Substitutions in a minibinder against an outer membrane porin

The target was the outer membrane beta-barrel porin/alpha-amylase from Pseudomonadota.

Target sequence: MKHRTKNTPSSSTRRLALLALAGTLCTGVFATEGGGSTYPVGTENFTAGAAPPPGLYVLEYLNRYTATRVNDAQGDAVPVPGFKVRANVAATRIIWVTPVELLGGNLAAHTILPLVDLSVRAGGASDSRTGLGDVTVGGAVAWHHSAKLHTVAGLDAVLPTGAYDRNRQANIGRNYLSLQPIGVVTWMDPHGLNADVKATLNFNRTNDDTGYRSGREFIADYALGWGLGGGWIVGVSGYVYRQWSDDKLNGAVVSGARGRSQSIGPSIRYANDKGWLITAKVEKEFGARNRAQGSAFWLRTTVPF

Starting binder sequence: MKKYKVKGKDENYIVYEDDDGDFLLAYIPTKNIVFSLSSDDLEDALIFYFEAGSMVIYKEDLEEIE

Predicted structure:
Amino acid sequence: MKHRTKNTPSSSTRRLALLALAGTLCTGVFATEGGGSTYPVGTENFTAGAAPPPGLYVLEYLNRYTATRVNDAQGDAVPVPGFKVRANVAATRIIWVTPVELLGGNLAAHTILPLVDLSVRAGGASDSRTGLGDVTVGGAVAWHHSAKLHTVAGLDAVLPTGAYDRNRQANIGRNYLSLQPIGVVTWMDPHGLNADVKATLNFNRTNDDTGYRSGREFIADYALGWGLGGGWIVGVSGYVYRQWSDDKLNGAVVSGARGRSQSIGPSIRYANDKGWLITAKVEKEFGARNRAQGSAFWLRTTVPF
Amino acid sequence: MKKYKVKGKDENYIVYEDDDGDFLLAYIPTKNIVFSLSSDDLEDALIFYFEAGSMVIYKEDLEEIE
């Protein structure tokens, strides 16, 4: 009848959990290691896989993320006094769709330049950082299978260009390279069903400043809605996040640190006869484990030039 | 399918009209179709939606070709 097992963490375990939690608190979608990702979960929305005609295009993404809750491995809230994470991001995406045919589709490339404003409060401490985050570069092939079915397959690299200091809570870079195979499927009907999925695998290098290697991740961004005509789509959008391999610290497995989360919320797309296409959503995260659980606003818009 | 060239645009843009009356936009720089986009039919124009925006082709600018 020894009911008390050794479930209470030792002081060393509590310090490691607190450090990992602080990393989680700092990393929301972009910030620090240990619970964040180099892929900004929930980025995609309607029309994500319908590549443009050959040419040069610019998109702007605006994102606000706020969380006052972080969950443990069981999905229970961790009592962190005064915990709050807020991130505002303005990301410029430059897309080059070439007329070059590869595998029956168009060869394309892009870069994403995120300007990040991050604020973190936890346990009586606060920190903030503003600047250029981790830059993405990538290449893809885009296919138009029919008037309604469009797909993309590609590979992104997230470069450790963002400001990072292991001694700060708020970091706008993650200090490691990620490689991200991606696939996107769009079913597009201006007067009917619209469905979009972007699936991303994320393979992370070690953060050499800390010896921490984040495990492999799967992300699916999704949108499902109805085209009303006149360029409008209304529906829902969100994401599913699953970490599927363990983290490592100095080569040793970090048990119980795998993250999971998902979100859902109302979403719209508006497009017009002047070349604009705009998506917007609000979404709420739920069922988070080893991650913050909050809410986000997203806007994506054409930038004419 | 009927096909049309578009006045005032790159000659590699071709508009196709299928037997159901739906319009597709194609870009054919090497005699191969490299994309097709669905249209939304406006009174005076066709509008084609894609990730980074839209393209409007006015019906008066369509010239049927073989």
């Amino acid at each position: 009848m020894k009911h008390r097992t050794k479930n209470t963490p030792s002081s060393s375990t509590r310090r490691l959990a607190l450090l990992a939690l602080a990393g989680t608190l700092c990393t929301g979608v972009f910030a620090t290691e240990g619970g964040g990702s180099t892929y900004p979960v929930g980025t995609e929305n309607f029309t994500a896989g319908a590549a443009p005609p050959p040419g040069l295009y610019v998109l702007e993404y605006l994102n606000r993320y706020t969380a006052t809750r972080v969950n443990d491995a069981q999905g229970d809230a961790v009592p962190v006094p005064g915990f709050k994470v807020r991130a505002n991001v303005a990301a410029t995406r430059i897309i080059w769709v070439t007329p070059v045919e590869l595998l029956g589709g168009n060869l394309a490339a892009h870069t994403i330049l995120p300007l990040v404003d991050l604020s973190v409060r936890a346990g009586g401490a606060s920190d903030s950082r503003t600047g250029l985050g981790d830059v993405t570069v990538g290449g893809a092939v885009a296919w138009h299978h029919s008037a309604k079915l469009h797909t993309v397959a590609g590979l992104d690299a997230v470069l450790p260009t963002g400001a990072y200091d292991r001694n700060r809570q708020a970091n706008i870079g993650r200090n490691y390279l990620s490689l991200q195979p991606i696939g996107v499927v769009t079913w597009m009907d201006p007067h009917g069903l619209n469905a979009d999925v972007k699936a991303t695998l994320n393979f992370n290098r070690t953060n050499d400043d800390t010896g921490y290697r984040s495990g492999r991740e799967f992300i699916a961004d999704y949108a499902l809605g109805w085209g009303l005509g006149g360029g409008w789509i209304v529906g829902v959008s969100g994401y599913v996040y699953r970490q599927w391999s363990d983290d490592k610290l100095n080569g040793a497995v970090v048990s119980g640190a795998r993250g999971r989360s998902q979100s859902i919320g109302p979403s719209i797309r508006y497009a017009n006869d002047k070349g604009w296409l705009i998506t917007a959503k609000v979404e709420k995260e739920f069922g988070a484990r080893n991650r913050a659980q909050g809410s986000a606003f997203w806007l994506r818009t054409t930038v004419p030039f | 399918m009927k096909k049309y060239k578009v006045k005032g645009k790159d000659e590699n843009y071709i508009v196709y009209e299928d037997d159901d009356g739906d319009f597709l936009l194609a870009y054919i720089p090497t005699k191969n179709i490299v994309f097709s986009l669905s249209s939304d039919d406006l009174e005076d124009a066709l509008i084609f939606y894609f990730e980074a925006g839209s393209m409007v082709i006015y019906k008066e600018d369509l010239e049927e070709i073989e």

All structures and binding outcomes here were computed, and none was checked by experiment.

The first mutant combined the binder substitutions Y27→W, F35→M and S36→D, and its predicted affinity was essentially unchanged. W27 lay against target P54 and P99 as the tyrosine had, while M35 kept target P53 and H144 but lost P54. Backbone hydrogen bonds from binder position 36 to target H144 and from binder S38 to target A147 also disappeared. The starting design remained the reference.

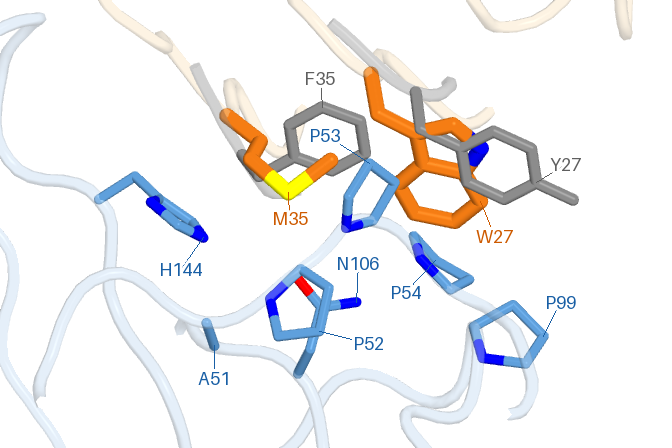
F35→M and Y27→W near target P53, P54, P99 and H144, with old side chains gray, new ones orange and target residues blue. Throughout, dashed lines are the polar contacts of just the one model drawn; only those that persist from model to model count as bonds in the text.

D40→Q, F50→L and G53→N were predicted to destabilize the complex severely. In the reference, loop residue D40 hydrogen-bonded to target H191 and the G230 backbone, and F50 in strand 5 rested on target P52, P53 and Y57. Aromatic rings stack well on prolines, so leucine may have been a poor replacement, but the mutant could not be placed reliably enough to tell.

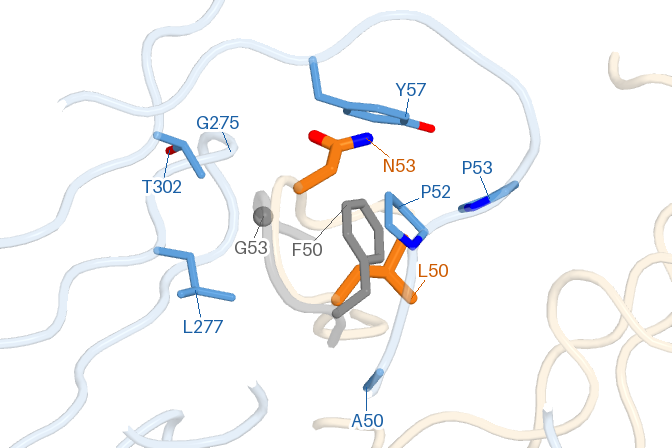
F50→L and G53→N beside target P52, P53, Y57 and T302.

With V34→D, A52→G and G53→N, predicted affinity held about level, and the reference stayed. D34 lost the valine's contact with target N106, and G52 gave up packing against target Y57 and L59 and a hydrogen bond to T302. New contacts may have compensated, including binder N53 against target T302 and a hydrogen bond from the binder's F50 backbone to target T47.

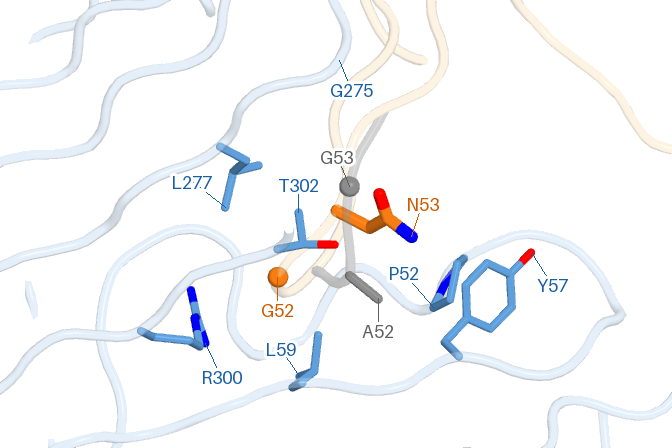
A52→G and G53→N among target Y57, L59, G275 and T302.

Predicted affinity fell sharply with E17→Y, F35→L and F50→P. No dependable bound structure emerged. Binder E17 had made no steady contact, whereas both phenylalanines had lain on the target's P52–P54 stretch. Losing their rings was a plausible cause, and proline, lacking a backbone NH, could also have disrupted strand 5.

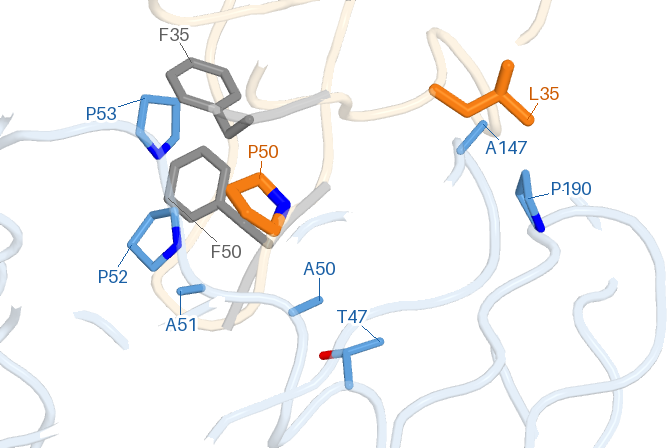
F50→P and F35→L with target A50, A51, P52 and P53.

S36→T, Y49→F and F50→G also brought a large fall in predicted affinity and left the binding mode uncertain. Phenylalanine lacked the hydroxyl that had linked binder Y49 to the target's G231 backbone, and glycine offered no side chain to target P52, P53 and Y57. Either loss could have mattered.

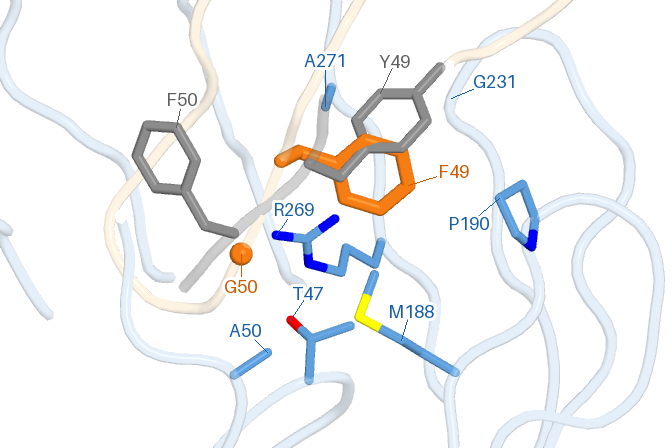
Y49→F and F50→G near target A50, P190, G231 and A271.

The mutant carrying F35→L, S38→F and G53→P was predicted to destabilize the complex greatly. It yielded no trustworthy pose, leaving only the old contacts as clues. Binder S38 had hydrogen-bonded to the target's A147 backbone through its side chain, which phenylalanine could not do. Binder G53 had scarcely met the target, but proline there may have strained the loop.

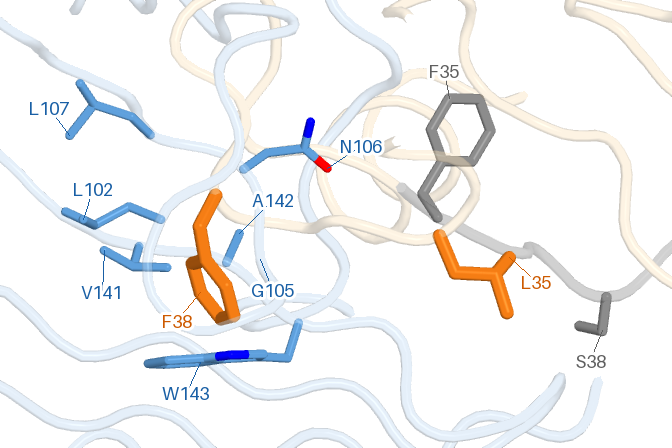
S38→F and F35→L, with the mutant overlaid on the reference pose, and target L102, N106, V141 and W143.

Y49→E, A52→M and V56→L lowered predicted affinity. E49 formed a salt bridge with target R269 and touched M188, but lost the tyrosine's contacts with target P190, G231 and A271. M52 added target P52 and I95, L56 stayed on target D273, and binder S38 and S54 each lost a hydrogen bond. The new charge pair and packing apparently did not repay these losses.

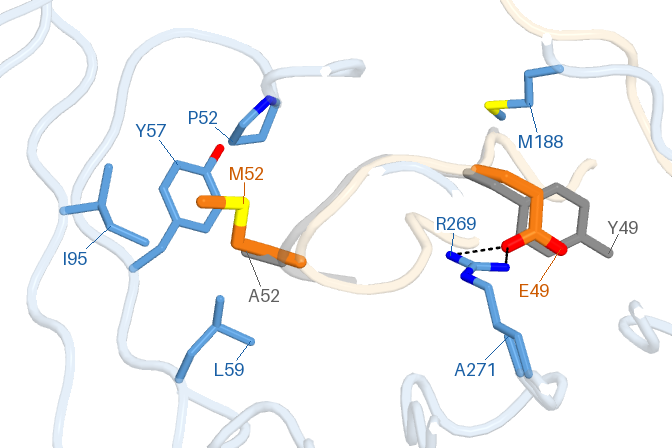
A52→M and Y49→E with target Y57, L59, I95, M188 and R269.

I28→E, L37→G and F50→Y raised predicted affinity, and this mutant became the reference. Y50 kept an aromatic ring on target P52 and P53, though not Y57, and binder A52 gained contact with target P52. G37 gave up the leucine's packing on target P53, while position 28 stayed off the interface. These contacts did not clearly explain the gain.

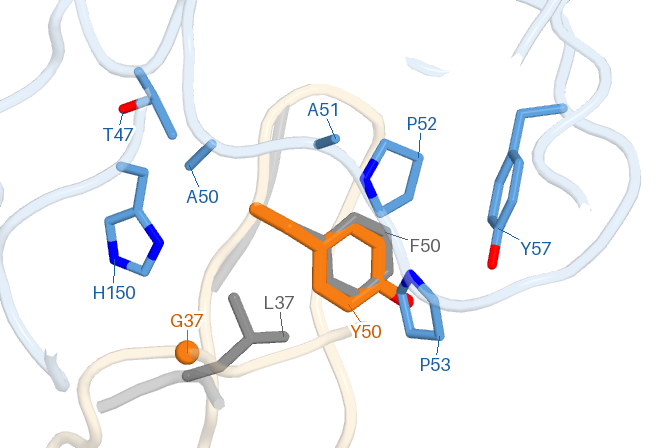
F50→Y and L37→G beside target P52, P53, Y57 and H150.

D10→Y, A52→G and K59→Y were predicted to stabilize the complex further, and all were carried into the new reference. Neither tyrosine made steady contact, and G52 lost the alanine's packing on target P52, Y57 and L59 and its hydrogen bond to T302. Elsewhere, binder D40 gained a hydrogen bond to the target's G231 backbone, binder D41 gained one to target H191, and binder D22 replaced L24 against target A147. Glycine may have let the binder settle differently, but A52→G had also appeared in a neutral mutant, so its share was unclear.

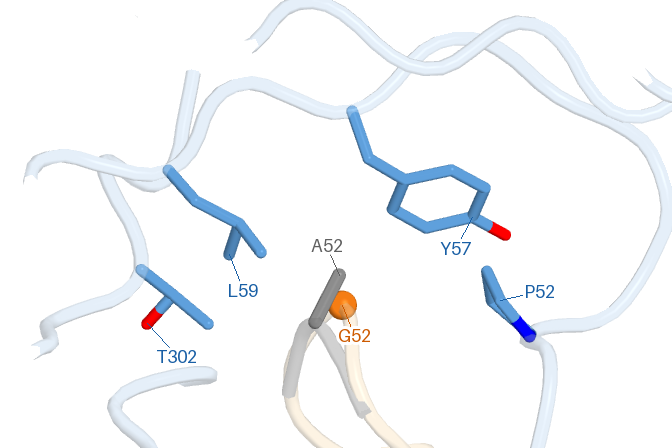
A52→G facing target P52, Y57, L59 and T302.

With I33→L, V34→P and G52→N, predicted affinity fell steeply. In the reference, V34 in strand 4 lay against target P54 and N106, and its backbone hydrogen-bonded to target H144. Proline, poorly suited to a strand, lost all of this, while L33 only grazed the target. N52 reached target P52, Y57, L59 and T302, but binder D40 lost its bonds to target G230 and G231, and binder E51 its salt bridge to target R300.

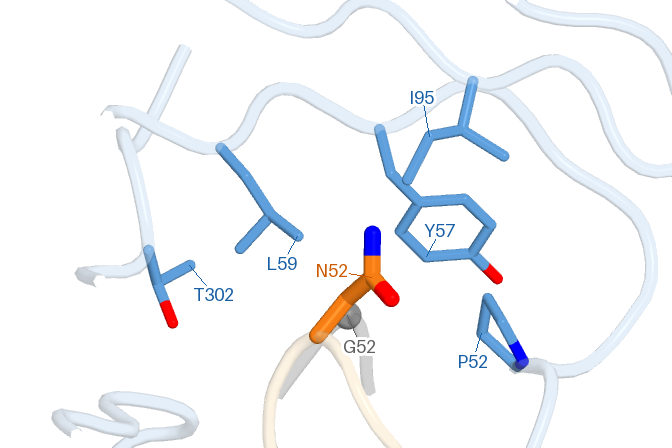
G52→N near target P52, Y57, L59, I95 and T302.

V34→Q, G37→W and D41→Y were predicted to destabilize the complex. Q34 kept the backbone bond to target H144 but traded nonpolar packing for a hydrogen bond to target N106. W37 reached target M188, and Y41 lay on target G230 and D273 instead of bonding to H191. Binder D40 also lost its bond to target G231, suggesting that the added bulk disturbed this polar loop.

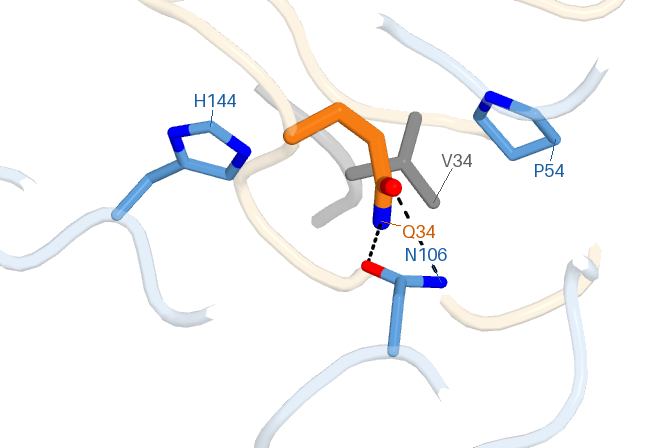
V34→Q with target P54, N106 and H144.

For S36→T, D41→H and G52→I, predicted affinity again fell. I52 nestled against target P52, Y57, L59 and I95, and T36 against target H144 and S146. However, H41 no longer engaged target H191, and binder D40 lost its bonds to the target's G230 and G231 backbones. Those polar links seemed to be worth more than the added packing and new hydrogen bonds from binder S38.

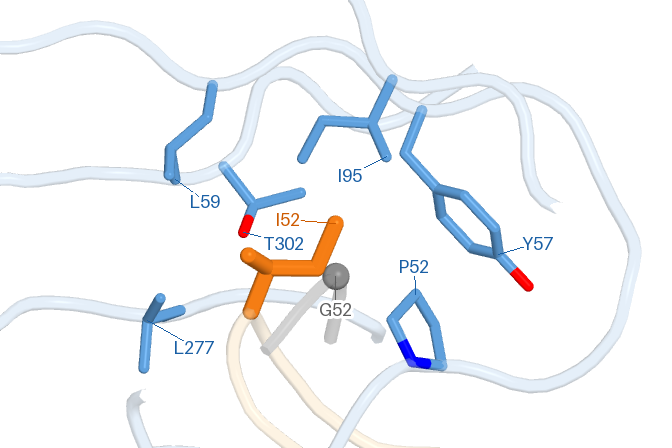
G52→I among target P52, Y57, L59, I95 and L277.

Together, V34→P, G52→I and S54→A were predicted to destabilize the complex strongly. P34 again lost the backbone bond to target H144, and A54 lacked the hydroxyl that had bonded to the target's N272 and G275 backbones. Although I52 found nonpolar contacts, the binder shifted and its D40 parted from target H191. Both mutants with P34 had large predicted losses, which cast suspicion on the proline without isolating it.

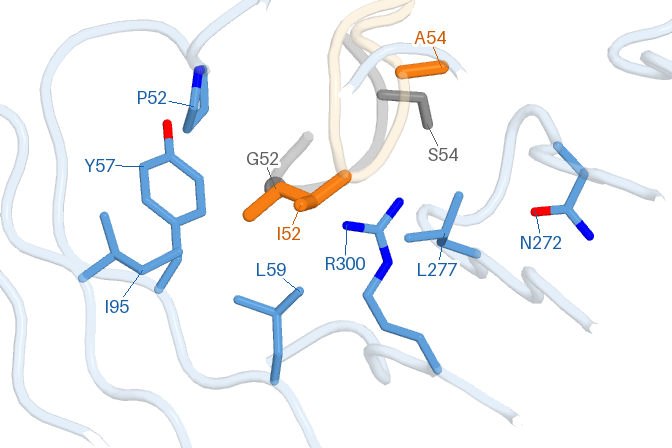
G52→I and S54→A beside target Y57, L59, N272 and L277.

D40→L, L42→I and G52→S reduced predicted affinity. Leucine could not reproduce the aspartate's hydrogen bonds to target H191, G230 and G231, a likely cause, while I42 remained marginal to the interface. S52 gained contacts with target Y57, L59 and T302, but binder E51 lost its salt bridge to target R300.

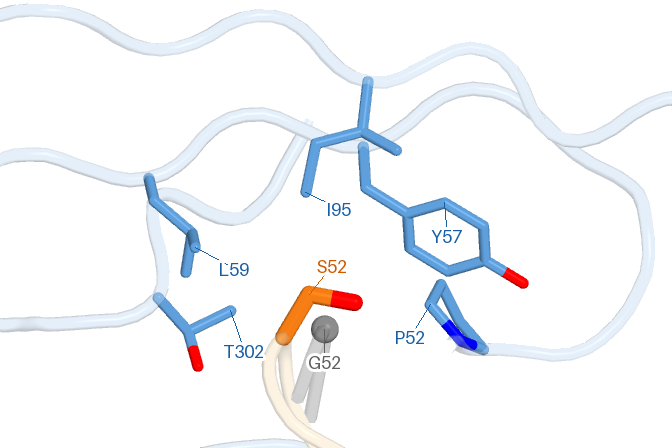
G52→S near target P52, Y57, L59 and T302.

The best design overall carried D10→Y, I28→E, L37→G, F50→Y, A52→G and K59→Y. Its interface was modelled confidently, and its predicted affinity was far above that of the start.

Final binder sequence: MKKYKVKGKYENYIVYEDDDGDFLLAYEPTKNIVFSGSSDDLEDALIFYYEGGSMVIYYEDLEEIE

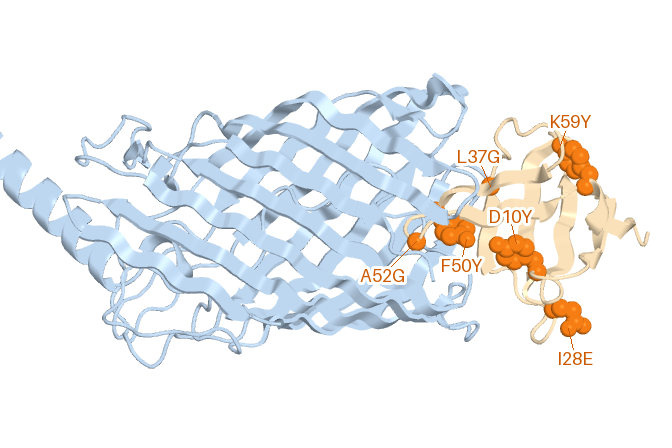
The final complex, with the target pale blue, the binder pale orange and side chains that differ from the start as orange spheres.

The predictions favored a binder that covered the target's P52–P54 prolines with aromatic and nonpolar side chains: tyrosine or phenylalanine at binder position 50, supported by Y13, V34, F35 and M55, with methionine apparently tolerated at 35. They also favored short polar side chains around that patch, with binder D40 and D41 on target H191, D40 also on the target's G230 and G231 backbones, and binder S54 on those of target N272 and G275. Binder Y49 supplied both a ring and a hydroxyl near target G231, and binder E51, never varied, paired with target R93 and R300.

Because substitutions always came in groups, the things to avoid were also inferences. On the binder, the predictions disfavored removing the ring at 50, placing proline at 34, and replacing the aspartates at 40 and 41. They leaned toward glycine at 52, where larger side chains added packing but appeared only in mutants that lost polar contacts elsewhere and fell in predicted affinity.